Engineer: The target is protein yippee-like 1: MVKMTKSKTFQAYLPHCHRTYSCIHCRAHLANHDELISKSFQGSQGRAYLFNSVVNVGCGPAEERVLLTGLHAVADIYCENCKTTLGWKYEHAFESSQKYKEGKFIIELAHMIKDNGW

The starting antibody Fv is: VH: EVQLVQSGAEVKKPGSSVKVSCKASGGNFRRSVISWVRQAPGQGLEWMGAIIVIFDVTNYAQKFQGRVTITADESTSTAYMELSSLRSEDTAVYYCARSDYSETHIEYWGQGTLVTVSS VL: NFMLTQPHSVSESPGKTVTISCTRSSGSITDNDVQWYQQRPGSAPTTVIYENSERASGVPDRFSGSIDSSSNSASLTISGLKTEDEADYYCQSNVSDGIIMIFGGGTKLTVL

Backbone model:
């Protein structure tokens, strides 16, 4: 089964001069490289990046999960344009050393490509 | 160009504390992850902990938890590492090291500070 | 957390090639980038390789880095050895989901 993946319109666009990460499936802009906080994360699909902010991303319901660094409340996130799964958003971190993650977004590398500005 | 300049060598008695400073010049100090890495004579590199300056968040190696405090002062672009309850095995060269928080590698190292703990 | 194991020492003649290994004890070597640092006697370390294979600014192209998932290891390869390459070499990786650094035990390179 061949799936046509070309994007038509997104809710938001990042400036062309920014180094941009886009959804690998539909090319919707997801994040500006300048918003990258850490490359040292891991998801079920491999390497993951922590971003301060993202665009064109929807959130599922928050659920408590035990992660490598302890108990967190996280919500799965997905591309708003094509609905592919991207990673998760940290809603709450129960350990004080982990609080800097709250409100931040994980996108797995398997779900994104480098797009504009590289 | 970023430069990290550390405070001078110190001789300490067991049971006391030491506070080493690391002044950064150049670059954007707020984007720094400042790590502290020590090296005992003839030994390898040992990570002690780090601070993410913009978030004021510290992480410490378990070995040093409870004895080490890492802080940063944005107004002076200076990080500090304080190690308490010193013992002779704490004799080492203490390095500060800077990464940008979007990277995983150390870009710049301080010159090192020798701390000698002897009775 | 994991450990990174390096040989204690390696030696090789000028002009030859040496490879320093760095074996990860648990989890995959591909999970976290590997860095390599050079420390000459009496000096602070300097970065030679980052992100597994990227050379730091000013590092000669005879230094190269690689990883091998089948042996769960990283390697620093130095070709055309020079006496100035005599130093201690450390591999390093980060623990996932944090800023904790893990260093290998270090390898003394002797150029004879």
């Amino acid at each position: 089964m061949v799936k046509m993946t070309k994007s038509k319109t997104f809710q938001a666009y990042l400036p062309h001069c920014h180094r941009t990460y886009s959804c690998i499936h539909c090319r919707a802009h997801l994040a500006n490289h300048d918003e990258l906080i850490s490359k040292s994360f891991q998801g079920s699909q491999g390497r993951a990046y922590l971003f301060n902010s993202v665009v064109n991303v929807g959130c599922g319901p928050a659920e408590e999960r035990v992660l490598l660094t302890g108990l967190h409340a996280v919500a799965d996130i997905y591309c708003e344009n094509c609905k592919t799964t991207l990673g998760w958003k940290y809603e709450h971190a129960f350990e004080s050393s982990q609080k800097y993650k709250e409100g931040k977004f994980i996108i797995e590398l398997a779900h994104m490509i480098k797009d504009n500005g590289w | 160009e970023v430069q990290l300049v550390q405070s001078g060598a110190e001789v300490k008695k067991p049971g006391s504390s030491v506070k080493v400073s690391c002044k950064a010049s150049g670059g954007n100090f707020r984007r720094s992850v400042i790590s502290w890495v020590r090296q005992a004579p003839g030994q390898g590199l040992e990570w002690m902990g780090a601070i993410i300056v913009i978030f004021d968040v510290t992480n410490y190696a378990q070995k040093f938890q409870g004895r080490v405090t890492i802080t940063a002062d944005e107004s002076t672009s200076t990080a500090y590492m304080e190690l308490s309850s010193l013992r002779s095995e704490d004799t080492a060269v203490y390095y500060c090291a800077r990464s940008d928080y979007s990277e995983t590698h150390i870009e710049y190292w301080g010159q090192g500070t020798l701390v000698t703990v002897s009775s | 957390n994991f450990m990174l194991t390096q040989p204690h020492s390696v030696s090789e003649s000028p002009g030859k090639t040496v490879t320093i290994s760095c074996t990860r004890s648990s989890g995959s070597i591909t999970d976290n980038d590997v860095q390599w640092y050079q420390q000459r006697p009496g000096s602070a370390p300097t970065t030679v390789i980052y992100e597994n294979s990227e050379r730091a600014s000013g590092v000669p192209d005879r230094f190269s880095g690689s990883i091998d998932s089948s042996s769960n290891s990283a390697s620093l390869t130095i070709s055309g050895l020079k006496t100035e390459d005599e130093a201690d070499y450390y591999c390093q990786s980060n623990v996932s989901d944090g800023i904790i650094m893990i260093f290998g035990g270090g390898t003394k390179l002797t150029v004879l």

Where do they meet?

Analyst: At a target loop carrying Leu36, Ile37, Lys39 and Phe41, together with Arg47 and the helical Tyr100 and Lys101. Every structure and outcome here is a model's prediction, not a measurement. Binder residues are marked HC (heavy chain) or LC (light chain), and unmarked ones are the target's. Numbering is sequential along each chain.

Engineer: HC Phe55, in CDR-H2, rests against Ile37 and Tyr100. What does HC Phe55Leu do?

Analyst: It is predicted to diminish binding, and no reliable pose emerges. Leucine probably covers those two side chains less well than a broad aromatic ring.

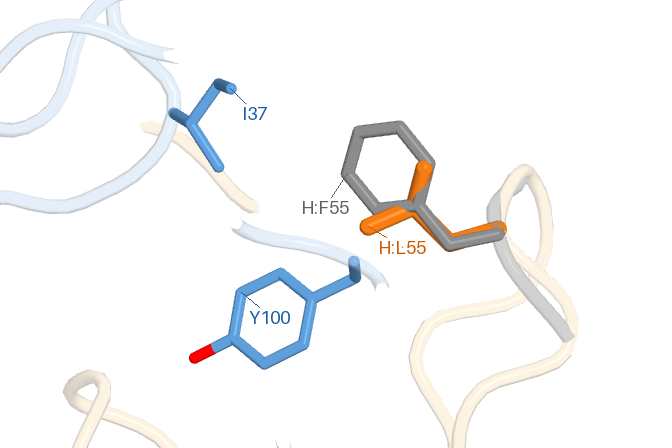
HC Phe55Leu laid onto the earlier pose, with the old side chain gray, the new one orange, and target Ile37 and Tyr100 blue. In every panel, a dashed line is a polar contact in that particular model; the text goes by what most predictions agree on, which may be fewer bonds.

Engineer: LC Glu51, in CDR-L2, forms a salt bridge with Lys39. How about LC Glu51Ala?

Analyst: That variant is inferior by the score. Its placement is uncertain, but alanine cannot pair with lysine, which is the likely cost.

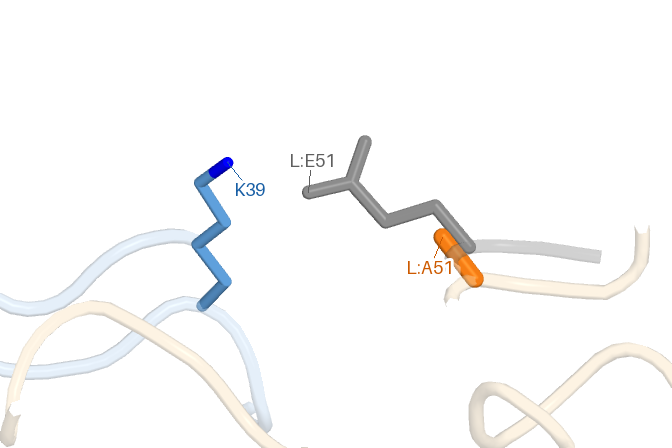
LC Glu51Ala beside target Lys39.

Engineer: HC Val57, in CDR-H2, touches Tyr100. And HC Val57Ala?

Analyst: The swap is expected to enhance affinity, so this becomes the working design. Alanine still reaches Tyr100, and its smaller size may let the ring settle more comfortably.

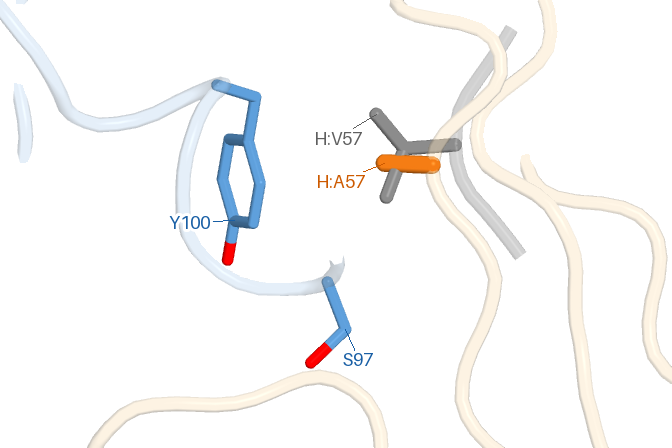
HC Val57Ala with target Ser97 and Tyr100.

Engineer: HC Ile52, in the same loop, also meets Tyr100. What about HC Ile52Leu?

Analyst: It is far inferior by the score, with no dependable pose. The two side chains are the same size, so branching probably matters.

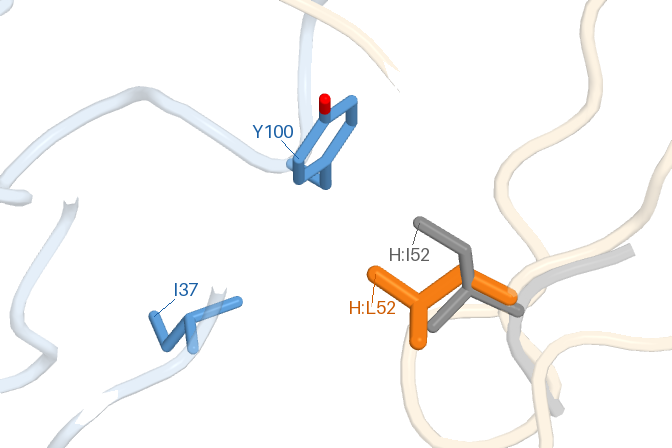
HC Ile52Leu with target Ile37 and Tyr100.

Engineer: LC Asp97, in CDR-L3, lies against Phe41. Its side chain hydrogen-bonds to the Gln42 backbone, and its own backbone to Lys101 and the Ser40 backbone. How does LC Asp97Trp fare?

Analyst: It is expected to reduce affinity sharply. The complex cannot be placed with confidence, but a bulky indole plausibly disrupts that polar network.

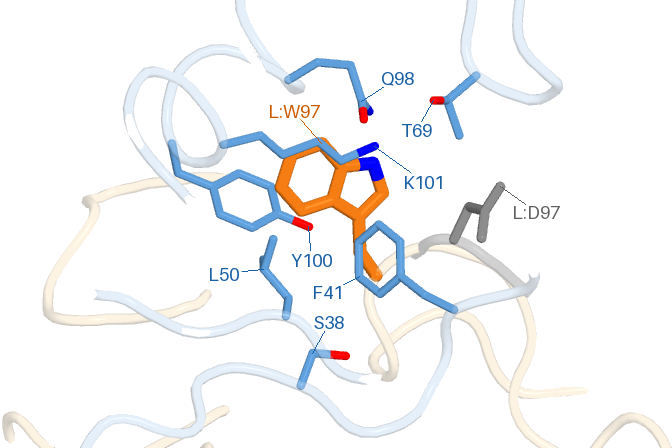
LC Asp97Trp laid onto the earlier pose, near target Phe41, Tyr100 and Lys101.

Engineer: And the smaller LC Asp97Val, in that same network?

Analyst: This too is predicted to diminish binding greatly, again without a trustworthy pose. Size alone seems not to explain it, which points to aspartate's charge and hydrogen bonding.

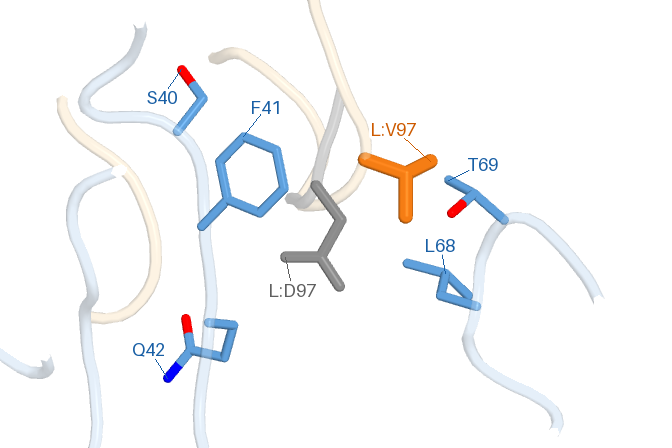
LC Asp97Val laid onto the earlier pose, near target Ser40, Phe41 and Gln42.

Engineer: HC Ile54, in CDR-H2, has no consistent contact with the target. What does HC Ile54Glu give?

Analyst: It is predicted to boost binding greatly and joins the working design. Glutamate makes no stable contact either, while LC Asp31 leaves Gln42 and LC Asp97 loses its backbone bond to Lys101. The contacts do not explain the gain, though longer-range attraction to the site's lysines is possible.

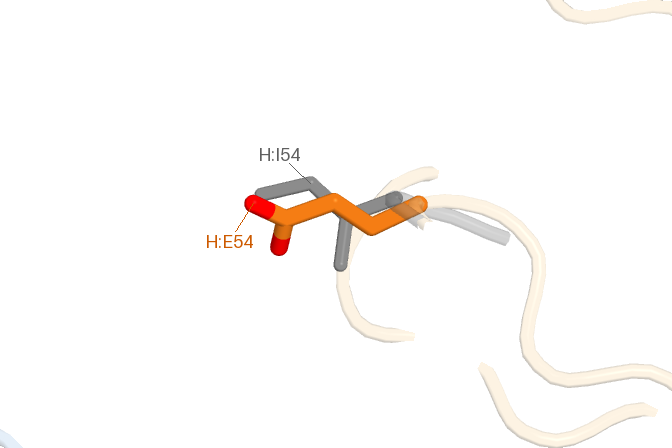
HC Ile54Glu, with no target residue close enough to draw.

Engineer: HC Ser102, in CDR-H3, sits against Leu36. What about HC Ser102Ala?

Analyst: The two are about level by the score, so serine stays. Alanine keeps the Leu36 contact, suggesting that the hydroxyl adds little.

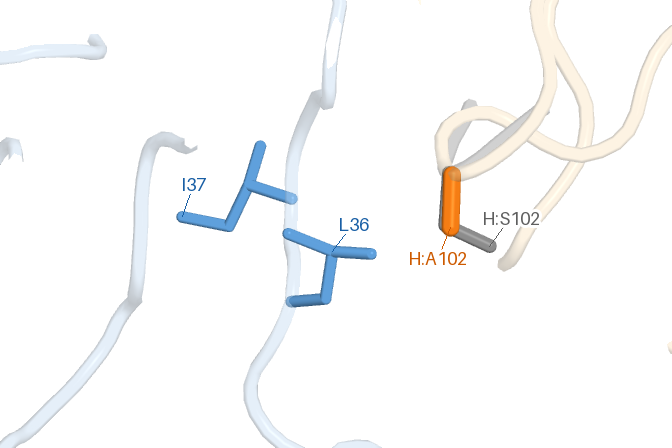
HC Ser102Ala with target Leu36 and Ile37.

Engineer: With HC Glu54 in place, what does HC Ile52Leu do at its Tyr100 contact?

Analyst: Again it is expected to reduce affinity greatly. This time leucine visibly meets Tyr100. HC Arg31 also bonds to the Asp34 backbone, HC Tyr101 reaches Leu36, and LC Asp31 regains Gln42. Those additions do not account for the loss, so isoleucine's exact fit may be what counts.

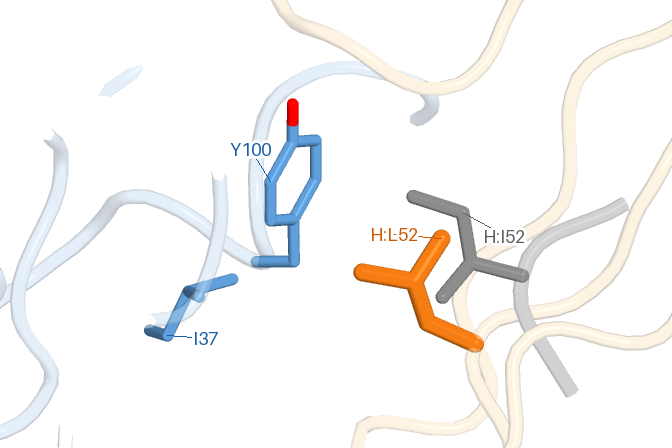
HC Ile52Leu beside target Ile37 and Tyr100.

Engineer: Back at the serine touching Leu36, how does HC Ser102Ile compare?

Analyst: By the score, it is far inferior. Isoleucine holds Leu36 and LC Asp31 touches Gln42, but the salt bridge from LC Glu51 to Lys39 disappears. Since alanine is tolerated, the extra bulk probably displaces nearby contacts.

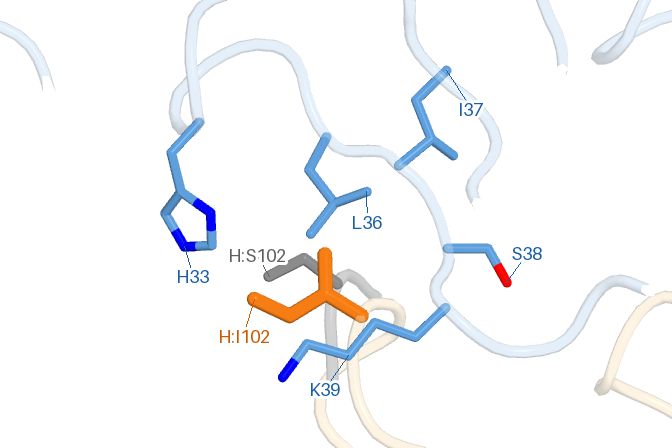
HC Ser102Ile near target Leu36, Ile37 and Lys39.

Engineer: LC Asn32, in CDR-L1, only grazes Arg47. And LC Asn32Leu?

Analyst: Predicted binding is essentially unchanged, and the working design keeps asparagine. Leucine settles against Ser40 and LC Asp31 against Gln42, apparently for no net benefit.

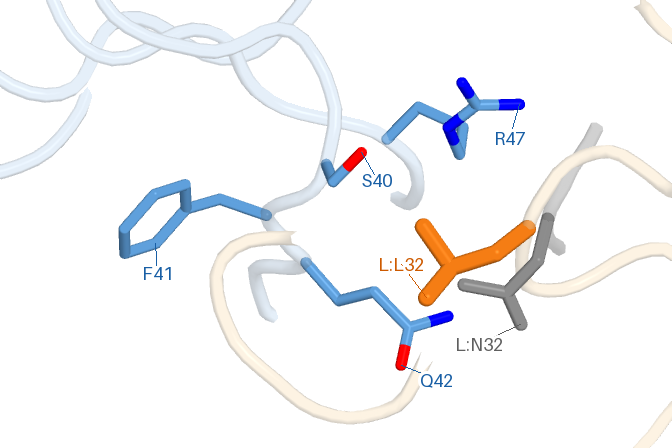
LC Asn32Leu near target Ser40, Gln42 and Arg47.

Engineer: HC Tyr101, in CDR-H3, leans on Ile37. What follows from HC Tyr101Trp?

Analyst: The swap is predicted to diminish binding substantially. Tryptophan trades Ile37 for a hydrogen bond to the Asp34 backbone. HC Arg31 bonds there too, HC Phe55 meets Lys104, and HC Thr104 meets Lys39. Seemingly none of this replaces tyrosine's fit.

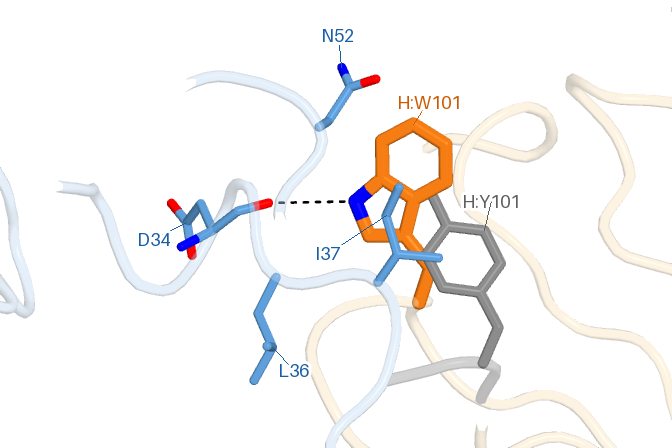
HC Tyr101Trp near target Asp34, Leu36 and Ile37.

Engineer: HC Glu103, also in CDR-H3, has its own salt bridge to Lys39. What about HC Glu103Gln?

Analyst: It is expected to reduce affinity. Glutamine holds no lasting contact, although HC Arg31 gains the Asp34 backbone and HC Phe55 gains Lys104. With shape nearly preserved, the missing charge is the likely cause.

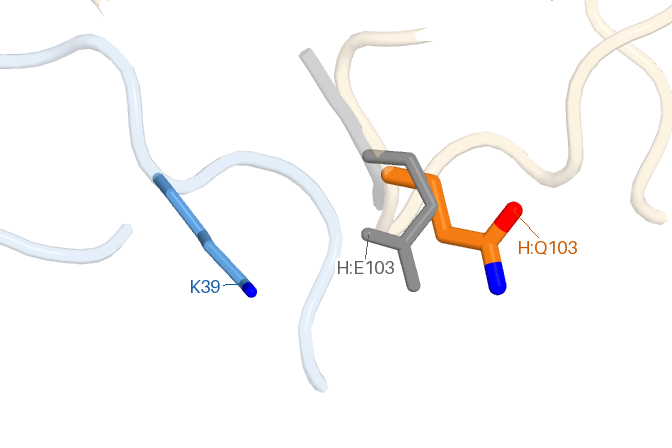
HC Glu103Gln beside target Lys39.

Engineer: Returning to the ring over Ile37 and Tyr100, how does HC Phe55Gln do?

Analyst: It is far inferior by the score and yields no convincing pose. Taken with leucine, this suggests that the patch prefers a side chain both nonpolar and aromatic.

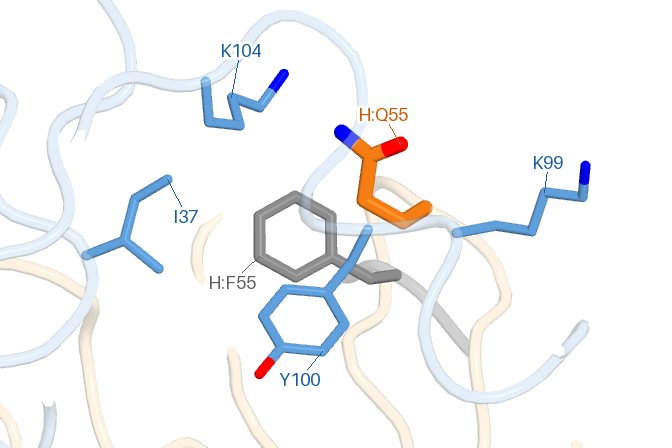
HC Phe55Gln near target Ile37, Tyr100 and Lys104.

Engineer: In the working design, LC Asp97 touches Phe41 and forms a salt bridge with Lys101. And LC Asp97Phe?

Analyst: That is expected to reduce affinity steeply. Phenylalanine contacts Phe41 and Thr69 and makes a backbone-to-backbone bond with Ser40, but the salt bridge is gone. Like tryptophan and valine, it probably suffers for lacking the carboxylate.

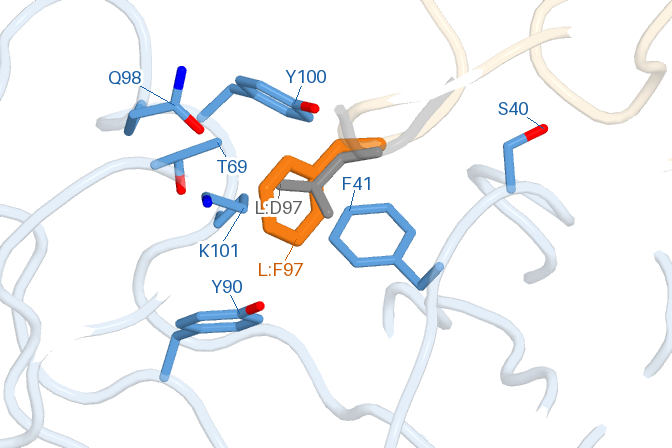
LC Asp97Phe near target Ser40, Phe41, Thr69 and Lys101.

Engineer: What if HC Tyr101Leu replaces the tyrosine on Ile37?

Analyst: It is predicted to diminish binding greatly. Leucine still touches Ile37, HC Arg31 bonds to the Asp34 and Leu36 backbones, and HC Phe55 meets Lys104. The contacts leave the drop unexplained, but with tryptophan also disfavored, tyrosine's particular shape may matter.

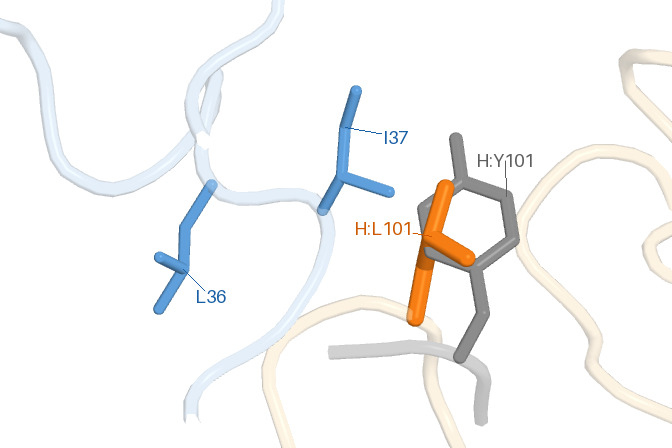
HC Tyr101Leu with target Leu36 and Ile37.

Engineer: LC Gly98, in CDR-L3, just brushes Ser40. What does LC Gly98Thr do?

Analyst: This variant is superior by the score and becomes the working design. Threonine only skims Ser40 and Thr69, but LC Asp31 and LC Ser96 now rest on Gln42, and LC Asp97 bonds to the Gln42 backbone. Replacing flexible glycine may steady the loop.

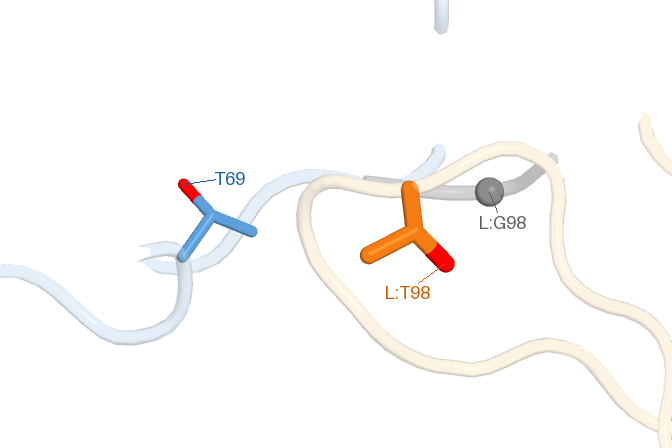
LC Gly98Thr near target Thr69, with the old binder laid onto the new pose.

Engineer: Which design is best overall?

Analyst: The one carrying HC Ile54Glu/Val57Ala and LC Gly98Thr. It is far superior to the start by the score, with a confidently predicted interface: VH: EVQLVQSGAEVKKPGSSVKVSCKASGGNFRRSVISWVRQAPGQGLEWMGAIIVEFDATNYAQKFQGRVTITADESTSTAYMELSSLRSEDTAVYYCARSDYSETHIEYWGQGTLVTVSS VL: NFMLTQPHSVSESPGKTVTISCTRSSGSITDNDVQWYQQRPGSAPTTVIYENSERASGVPDRFSGSIDSSSNSASLTISGLKTEDEADYYCQSNVSDTIIMIFGGGTKLTVL

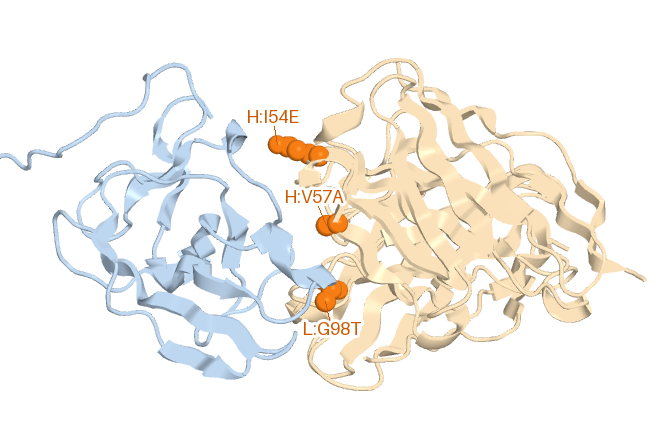
The final complex, target pale blue and binder pale orange, with side chains that differ from the start as orange spheres.

Engineer: So what does this target want from a binder?

Analyst: The predictions favor closely fitted packing over Ile37 and Tyr100, from beta-branched HC Ile52, aromatic HC Phe55 and HC Tyr101, and small HC Ala57. Beside Leu36, HC position 102 suits serine or alanine.

They also favor acids facing the target's bases: HC Glu103 and LC Glu51 at Lys39, and LC Asp97 near Gln42 and Lys101. LC Asp33 pairs with Arg47, though no swap tests it. At the margins, glutamate is preferred at HC position 54 and threonine at LC position 98, despite little direct contact.

They disfavor neutralizing the tested acids, crowding HC position 102, and reshaping HC Ile52, HC Phe55 or HC Tyr101, even when a swap looks conservative or adds contacts elsewhere.